Fitting a minibinder to a Methylobacterium protein

Proline rings offer nonpolar surface but no backbone hydrogen-bond donor, while arginines and acidic residues need water or polar partners. This site, on a putative restriction endonuclease domain-containing protein from Methylobacterium, mixes all three across loops and strands, and a binder has to accommodate them together.

The target sequence: MRAAETRDPPMSLDGFLAFLAERPAGERWDLADGVPLMNAQPTRRHDWIQTNILESLRQHRRRHGSPWRPSGPSQVPVPGGARTVAPDILAAPDDGRHDLCVTPAPLVVFEVLSPSDTPRRQTSTLAASAAVTSIRCVVLVRQDRRAVTVHRRSPAGGLSPAACTESVDLPEIGVTLTLAAIYDDIPLP

The starting binder, 64 residues with two helices joined by a loop: MSKKMTEKEIEERIDKILKATKRIWKANRKEGYNLDYLSTEEDFQAFAEIDRKDLKEVFEEMNK

Predicted starting complex, target first:
């Protein structure tokens, strides 16, 4: 991850959104402690897995008339103004409004882990996601092997991990995804 | 976000988001998808109150 050449002082959320509007298409950024941070370009495998997940969610919505909408990457503001997370896939309430450049209250988010993700970065992203209370579930999907971990909201308010073996159960949106579907036609190392 | 939102517009957006969230919660319960932390109407409303506060902070920050 590479920090943008930004000016002092730390960037507000509004300033960050204006900054994003000026970026070339395809650049992925998030805001950390008022500093825009550019994410590494995703691998082809990352994009293939992301496509599988998004396709599965769209098919489920179409089949069931689900009252949530899946999407690709979007900025999720963290309360407090100095942080965003930018999950790879989101499922969010369909409130009939399409004019925002952020997804303020997603229910389930997915992260396809990059080769550069360190345990420290993953912990920081999970903590930021936990601070967005609408997020009931963060699904971490590995691209280096067939492995998925769900971090689920508990009654105490935090997120707790559980590894998945054959399926990812997402009662928060009424969906079950199989690992077979997530990794369909994916060449793994 | 191109223009500042009024307080009324912020509340209307939050209301629509939370109404849509409640529709998902109701649909899931009807289909038998029950979550321990959101099992009752009271549980949902407590979560919605937290979400409303957070969403108001977010939208106000976007107005700066």
């Amino acid at each position: 991850m590479r920090a943008a050449e930004t000016r002092d002082p730390p960037m507000s959320l509004d300033g960050f959104l204006a900054f994003l509007a000026e970026r070339p298409a395809g650049e992925r950024w998030d805001l950390a402690d008022g500093v825009p941070l550019m994410n590494a370009q995703p691998t082809r495998r990352h994009d293939w897995i992301q496509t599988n997940i998004l396709e599965s969610l769209r098919q489920h919505r179409r089949r069931h008339g689900s009252p949530w909408r899946p999407s690709g990457p979007s900025q999720v503001p963290v309360p407090g103004g100095a942080r965003t997370v930018a999950p790879d896939i989101l499922a969010a309430p369909d409130d009939g409004r399409h004019d925002l450049c952020v997804t303020p209250a997603p229910l389930v988010v997915f992260e396809v882990l990059s080769p550069s993700d360190t345990p420290r970065r993953q912990t920081s992203t999970l903590a930021a996601s936990a601070a967005v209370t609408s997020i009931r579930c963060v699904v971490l999907v590995r691209q280096d092997r067939r492995a998925v971990t769900v971090h689920r909201r508990s009654p105490a308010g935090g997120l707790s991990p559980a590894a998945c073996t054959e399926s990812v159960d997402l009662p928060e949106i009424g969906v079950t995804l199989t690992l077979a579907a997530i990794y369909d036609d994916i060449p793994l190392p | 976000m191109s223009k500042k939102m009024t307080e009324k517009e912020i509340e209307e957006r939050i209301d629509k988001i939370l109404k849509a969230t409640k529709r998902i919660w109701k649909a899931n319960r009807k289909e038998g998808y029950n979550l321990d932390y959101l099992s009752t109407e009271e549980d949902f409303q407590a979560f919605a109150e937290i979400d409303r506060k957070d969403l108001k902070e977010v939208f106000e920050e976007m107005n700066k």

Every structure and outcome here is computed, and no affinity has been measured. Each candidate carries mutations in the binder and is compared with the running best, initially the starting design.

Would F47W hurt the binder's grip on the target? Phe47, in the second helix, rests against target Arg136 and Arg153. Result: yes, predicted binding weakens sharply. No reliable binding arrangement emerges. The larger indole may be hard to accommodate in this version of the binder.

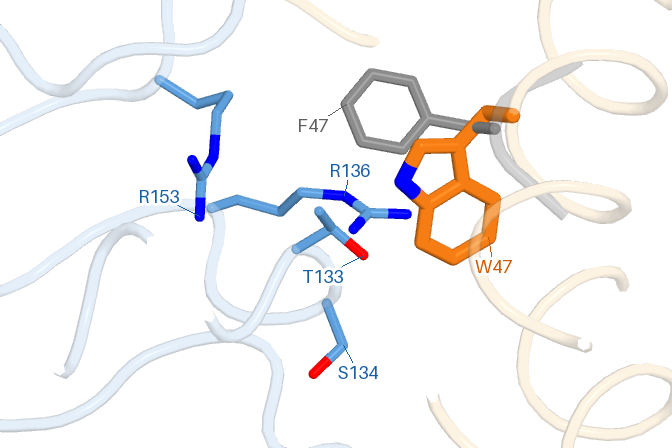
F47W on the earlier pose near target Arg136 and Arg153, with the old side chain gray, the new one orange and target residues blue. Dashes in these pictures mark polar contacts in a single prediction; only those that persist from model to model count as bonds in the text.

If you tried I50E, what would you anticipate? Ile50, also in the second helix, lies against target Thr133. Result: a steep predicted decline. The model cannot place the binder with confidence. Glutamate probably pays a price for shedding water where a hydrocarbon sat comfortably.

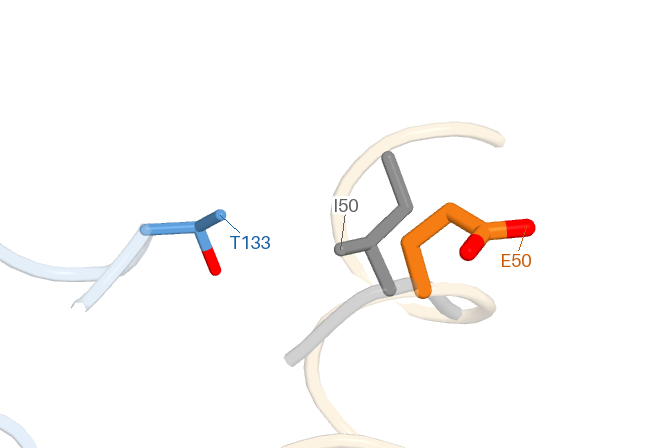
I50E on the earlier pose beside target Thr133.

How does L38M fare against the running best? Leu38, in the connecting loop, only grazes target Arg136. Result: it fares better in the prediction and becomes the running best. Met38 now packs against Arg136, perhaps because its flexible, unbranched chain reaches farther. Binder Tyr37 also gains contact with target Arg152, Ser154 and Glu172, although binder Asp51 loses its hydrogen bond to target Thr133.

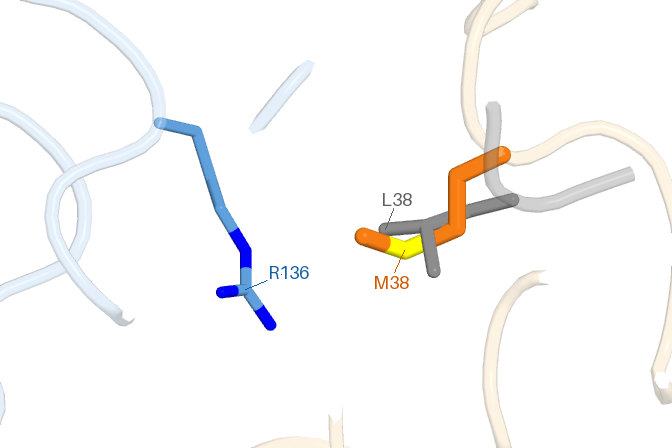
L38M beside target Arg136.

Do Y33W, F47W and E61D together weaken or strengthen the association? Tyr33, in the loop, touches target Pro171 and Gly174, hydrogen-bonding to the latter's backbone. Phe47 now meets target Thr133 as well as both arginines, and Glu61, late in the second helix, touches target Leu13 and Gly81. Result: they strengthen the predicted association, and all three join Met38 in the running best.

Trp33 gives up the hydrogen bond but extends to target Val175. Trp47 trades target Arg136 for Gly157, while binder Tyr37 picks up that arginine. The shorter Asp61 hydrogen-bonds to the backbone of target Gly80 and Gly81. This candidate cannot apportion credit, but it shows that the effect of F47W depends on the surrounding sequence.

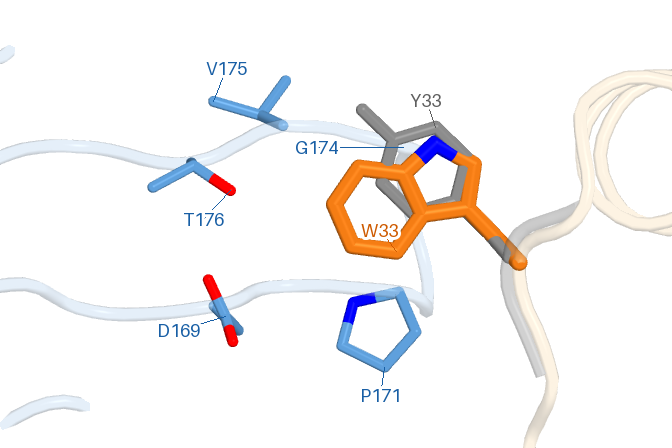
Y33W near target Pro171, Gly174 and Val175.

Is the combination of L35G, D54K and E57I likely to be harmful? Loop residue Leu35 covers target Pro171 and Glu172. In the second helix, Asp54 and Glu57 flank target Pro79 and hydrogen-bond to target Thr133 and the Gly80 backbone, respectively. Result: yes, the prediction is much worse. The binder adopts a different pose, with none of the new residues in steady contact. Losing both loop packing and hydrogen-bond acceptors could explain this, though their effects cannot be separated.

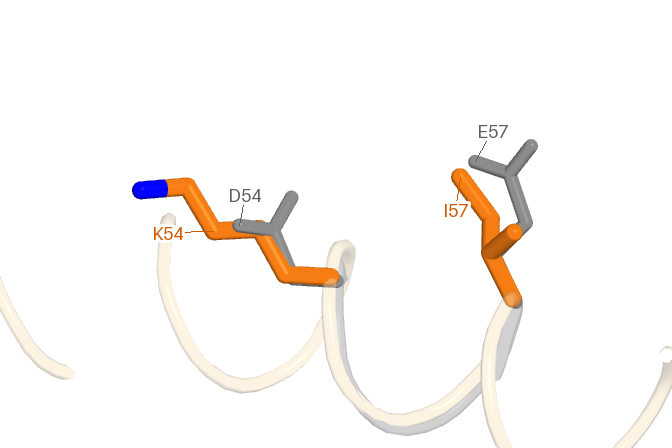
D54K and E57I, with the old binder overlaid on the new pose.

Would V58Y loosen the binder's hold? Val58, in the second helix, sits against target Pro77 and Pro79. Result: yes, modelled binding falls markedly. There is no trustworthy pose to inspect. Valine may match the space beside these rings closely, leaving too little room for tyrosine.

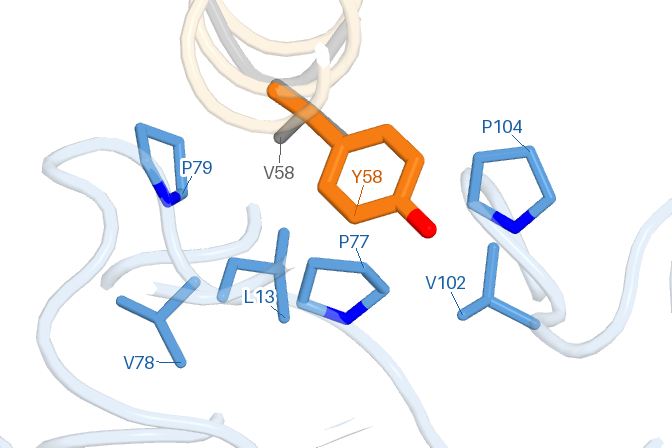
V58Y on the earlier pose near target Pro77 and Pro79.

What would you expect from M62E? Met62, near the binder's C-terminus, contacts target Leu13 and Val102. Result: a large computed decline. The complex has no dependable arrangement, plausibly because those hydrocarbon side chains offer nothing to compensate a carboxylate's charge.

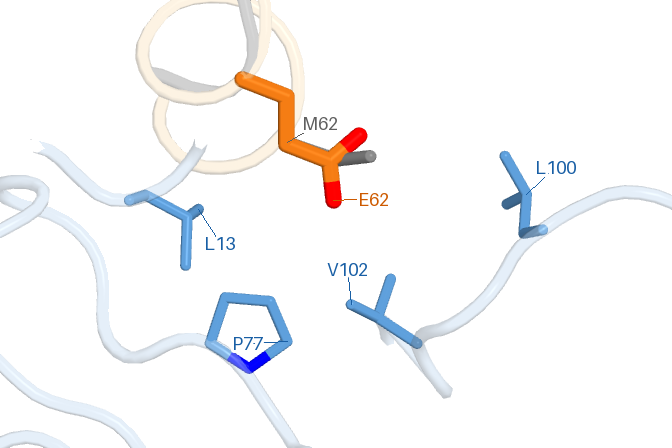
M62E on the earlier pose near target Leu13 and Val102.

How does a candidate with L35F, I50G and D51L compare? Leu35 covers target Pro171 and Glu172, and Ile50 meets target Thr133. Asp51, in the second helix, forms a salt bridge with target Arg136 and a hydrogen bond to the target's Ser134 backbone. Result: it is predicted to fare far worse.

The pose shifts. Phe35 touches target Asp169 and Pro171, Gly50 only brushes target Arg136, and Leu51 lies against target Leu107 and Arg136. Leucine cannot replace aspartate's polar bonds, and glycine both removes packing and tends to destabilize helices, so either could contribute.

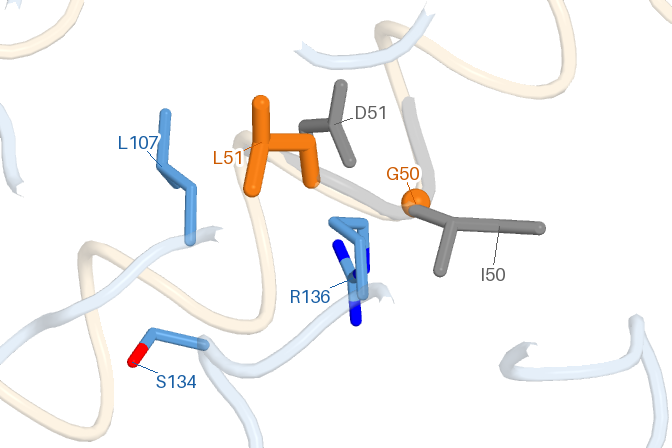
D51L and I50G near target Leu107, Ser134 and Arg136, with the old binder overlaid on the new pose.

Does L55S weaken or strengthen the association? Leu55, in the second helix, fits against target Pro104 and Ala105. Result: it greatly weakens predicted binding. The model finds no convincing placement. Small, polar serine presumably leaves this nonpolar patch poorly covered.

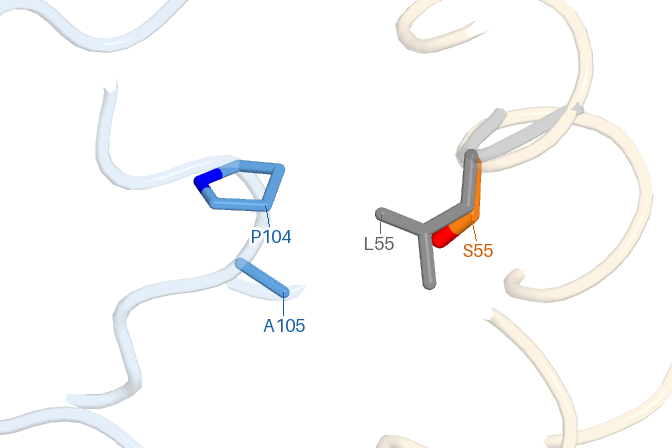
L55S on the earlier pose beside target Pro104 and Ala105.

Are I17M, R23Y and V58S together likely to do harm? In the first helix, Ile17 touches target Asp95, and Arg23 skims target Pro67 and Asp94. Val58 sits against target Pro77 and Pro79. Result: yes, the computed loss is large. With no reliable pose, blame is hard to assign. If position 58 contributes, serine may offer too little nonpolar surface where tyrosine offered too much bulk.

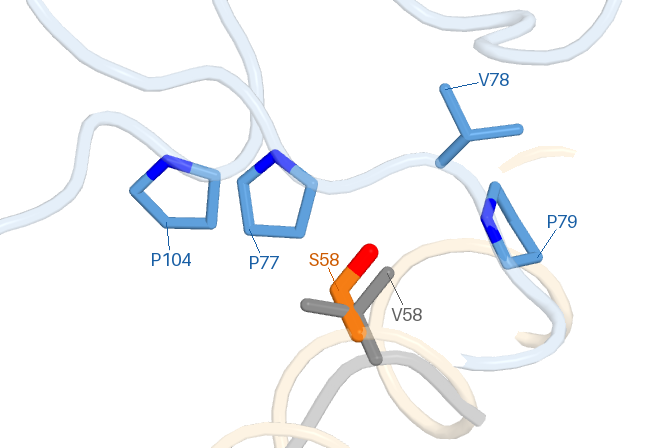
V58S on the earlier pose near target Pro77 and Pro79.

Would T21S hurt the binder's grip? Thr21, in the first helix, makes only glancing contact with target Pro93, Leu107 and Arg136. Result: yes, predicted binding drops severely. No credible pose remains, and such faint contacts do not explain why. The lost methyl group might support the binder's own packing.

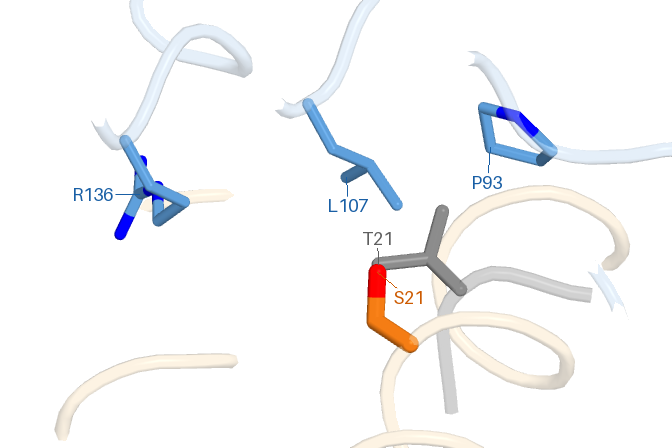
T21S near target Pro93, Leu107 and Arg136.

If you tried W33Y, restoring the original loop residue, what would you anticipate? Trp33 spans target Pro171, Gly174 and Val175. Result: a major predicted decline. The binder can no longer be placed confidently. This isolates Trp33 as important in the running best, perhaps through its broader ring. Tyrosine served earlier alongside Phe47, and both candidates pairing it with Trp47 fare badly, so Trp47 may depend on Trp33.

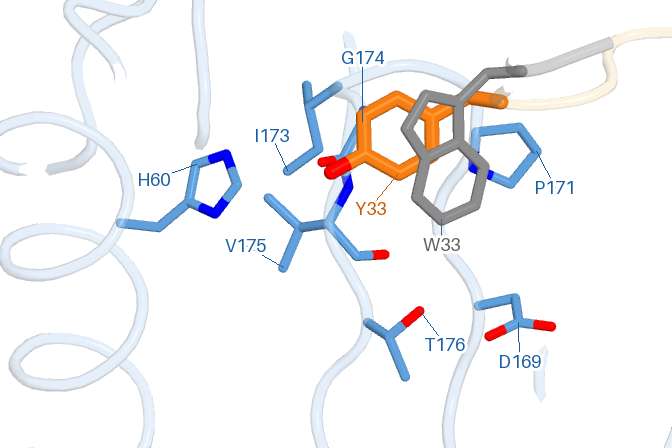
W33Y on the earlier pose near target Pro171, Gly174 and Val175.

How does I17H fare against the running best? Ile17 leans from the first helix onto target Asp95. Result: it fares much worse in the model. No well-defined complex results. Although histidine can pair with aspartate, this position may need isoleucine's branched, nonpolar shape, a reading consistent with the earlier candidate containing I17M.

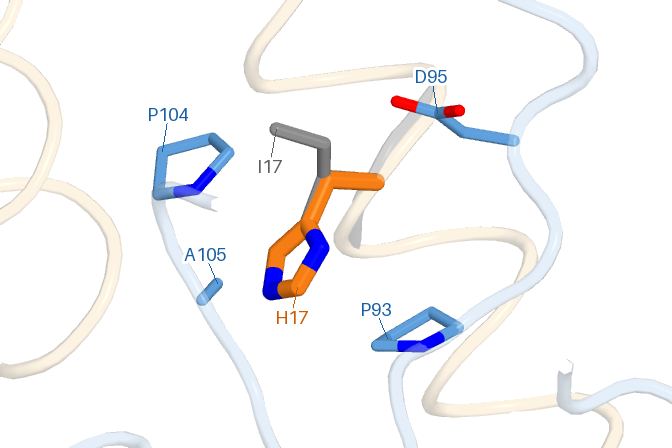
I17H on the earlier pose near target Pro93 and Asp95.

Do A20K, Y37L and F59I together weaken or strengthen binding? Ala20, in the first helix, meets target Pro93. Loop residue Tyr37 lies across target Arg136 and the stretch from Arg152 to Pro155, and hydrogen-bonds to target Glu172. Phe59, in the second helix, covers target Leu100 and Pro104. Result: they weaken it substantially in the prediction. The pose becomes uncertain. Lysine could crowd the proline, while the other mutations remove aromatic surface and a hydroxyl, but none is tested alone.

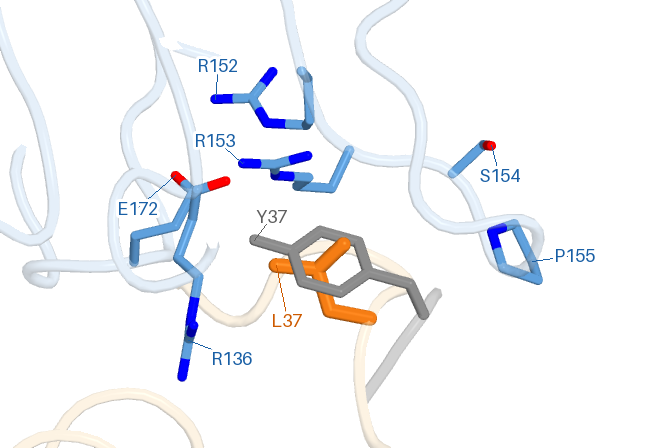
Y37L on the earlier pose near target Arg136, Arg152 to Pro155, and Glu172.

Is combining M1K, R23L and L35F likely to be harmful? Met1, at the N-terminus, just reaches target Asp14. Arg23 skims target Pro67 and Asp94, and Leu35 covers target Pro171 and Glu172. Result: no, it is predicted to be about neutral, and the running best stands. Lys1 and Leu23 make no lasting target contact, while Phe35 keeps leucine's partners. That tolerance suggests I50G, D51L or both drove the decline in the earlier candidate containing L35F.

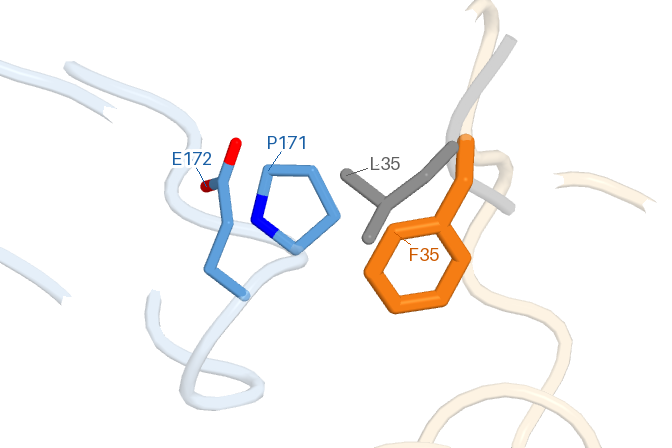
L35F beside target Pro171 and Glu172.

The best design overall carries Y33W, L38M, F47W and E61D. It is predicted to bind far better than the start, with a confidently modelled interface.

Its sequence: MSKKMTEKEIEERIDKILKATKRIWKANRKEGWNLDYMSTEEDFQAWAEIDRKDLKEVFEDMNK

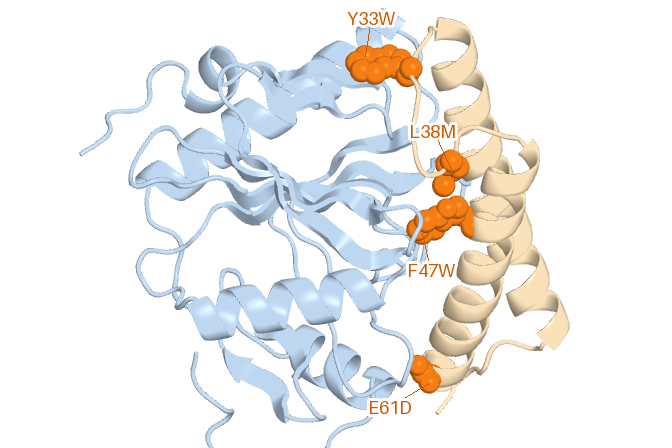
The whole final complex, with the target pale blue, the binder pale orange and the changed side chains as orange spheres.

For this target, the predictions favor well-fitted nonpolar side chains along the binder's second helix: Ile50 against target Thr133, Leu55 against Pro104 and Ala105, Val58 against Pro77 and Pro79, and Met62 against Leu13 and Val102. In the binder's loop, they favor flexible Met38 beside target Arg136 and broad Trp33 over Pro171, Gly174 and Val175, with Trp33 retained whenever Trp47 is present. In the first helix, they favor keeping Ile17 and Thr21.

The evidence is less direct for binder positions changed only in groups. The models support aromatic Tyr37 and Phe59, small Ala20, leucine or phenylalanine at 35, and acidic residues at 51, 54, 57 and 61 to engage target Arg136, Thr133 and the glycine backbone. They argue against putting charge on nonpolar contacts, shrinking Leu55, enlarging Val58, or assuming that a lightly touching residue is free to change.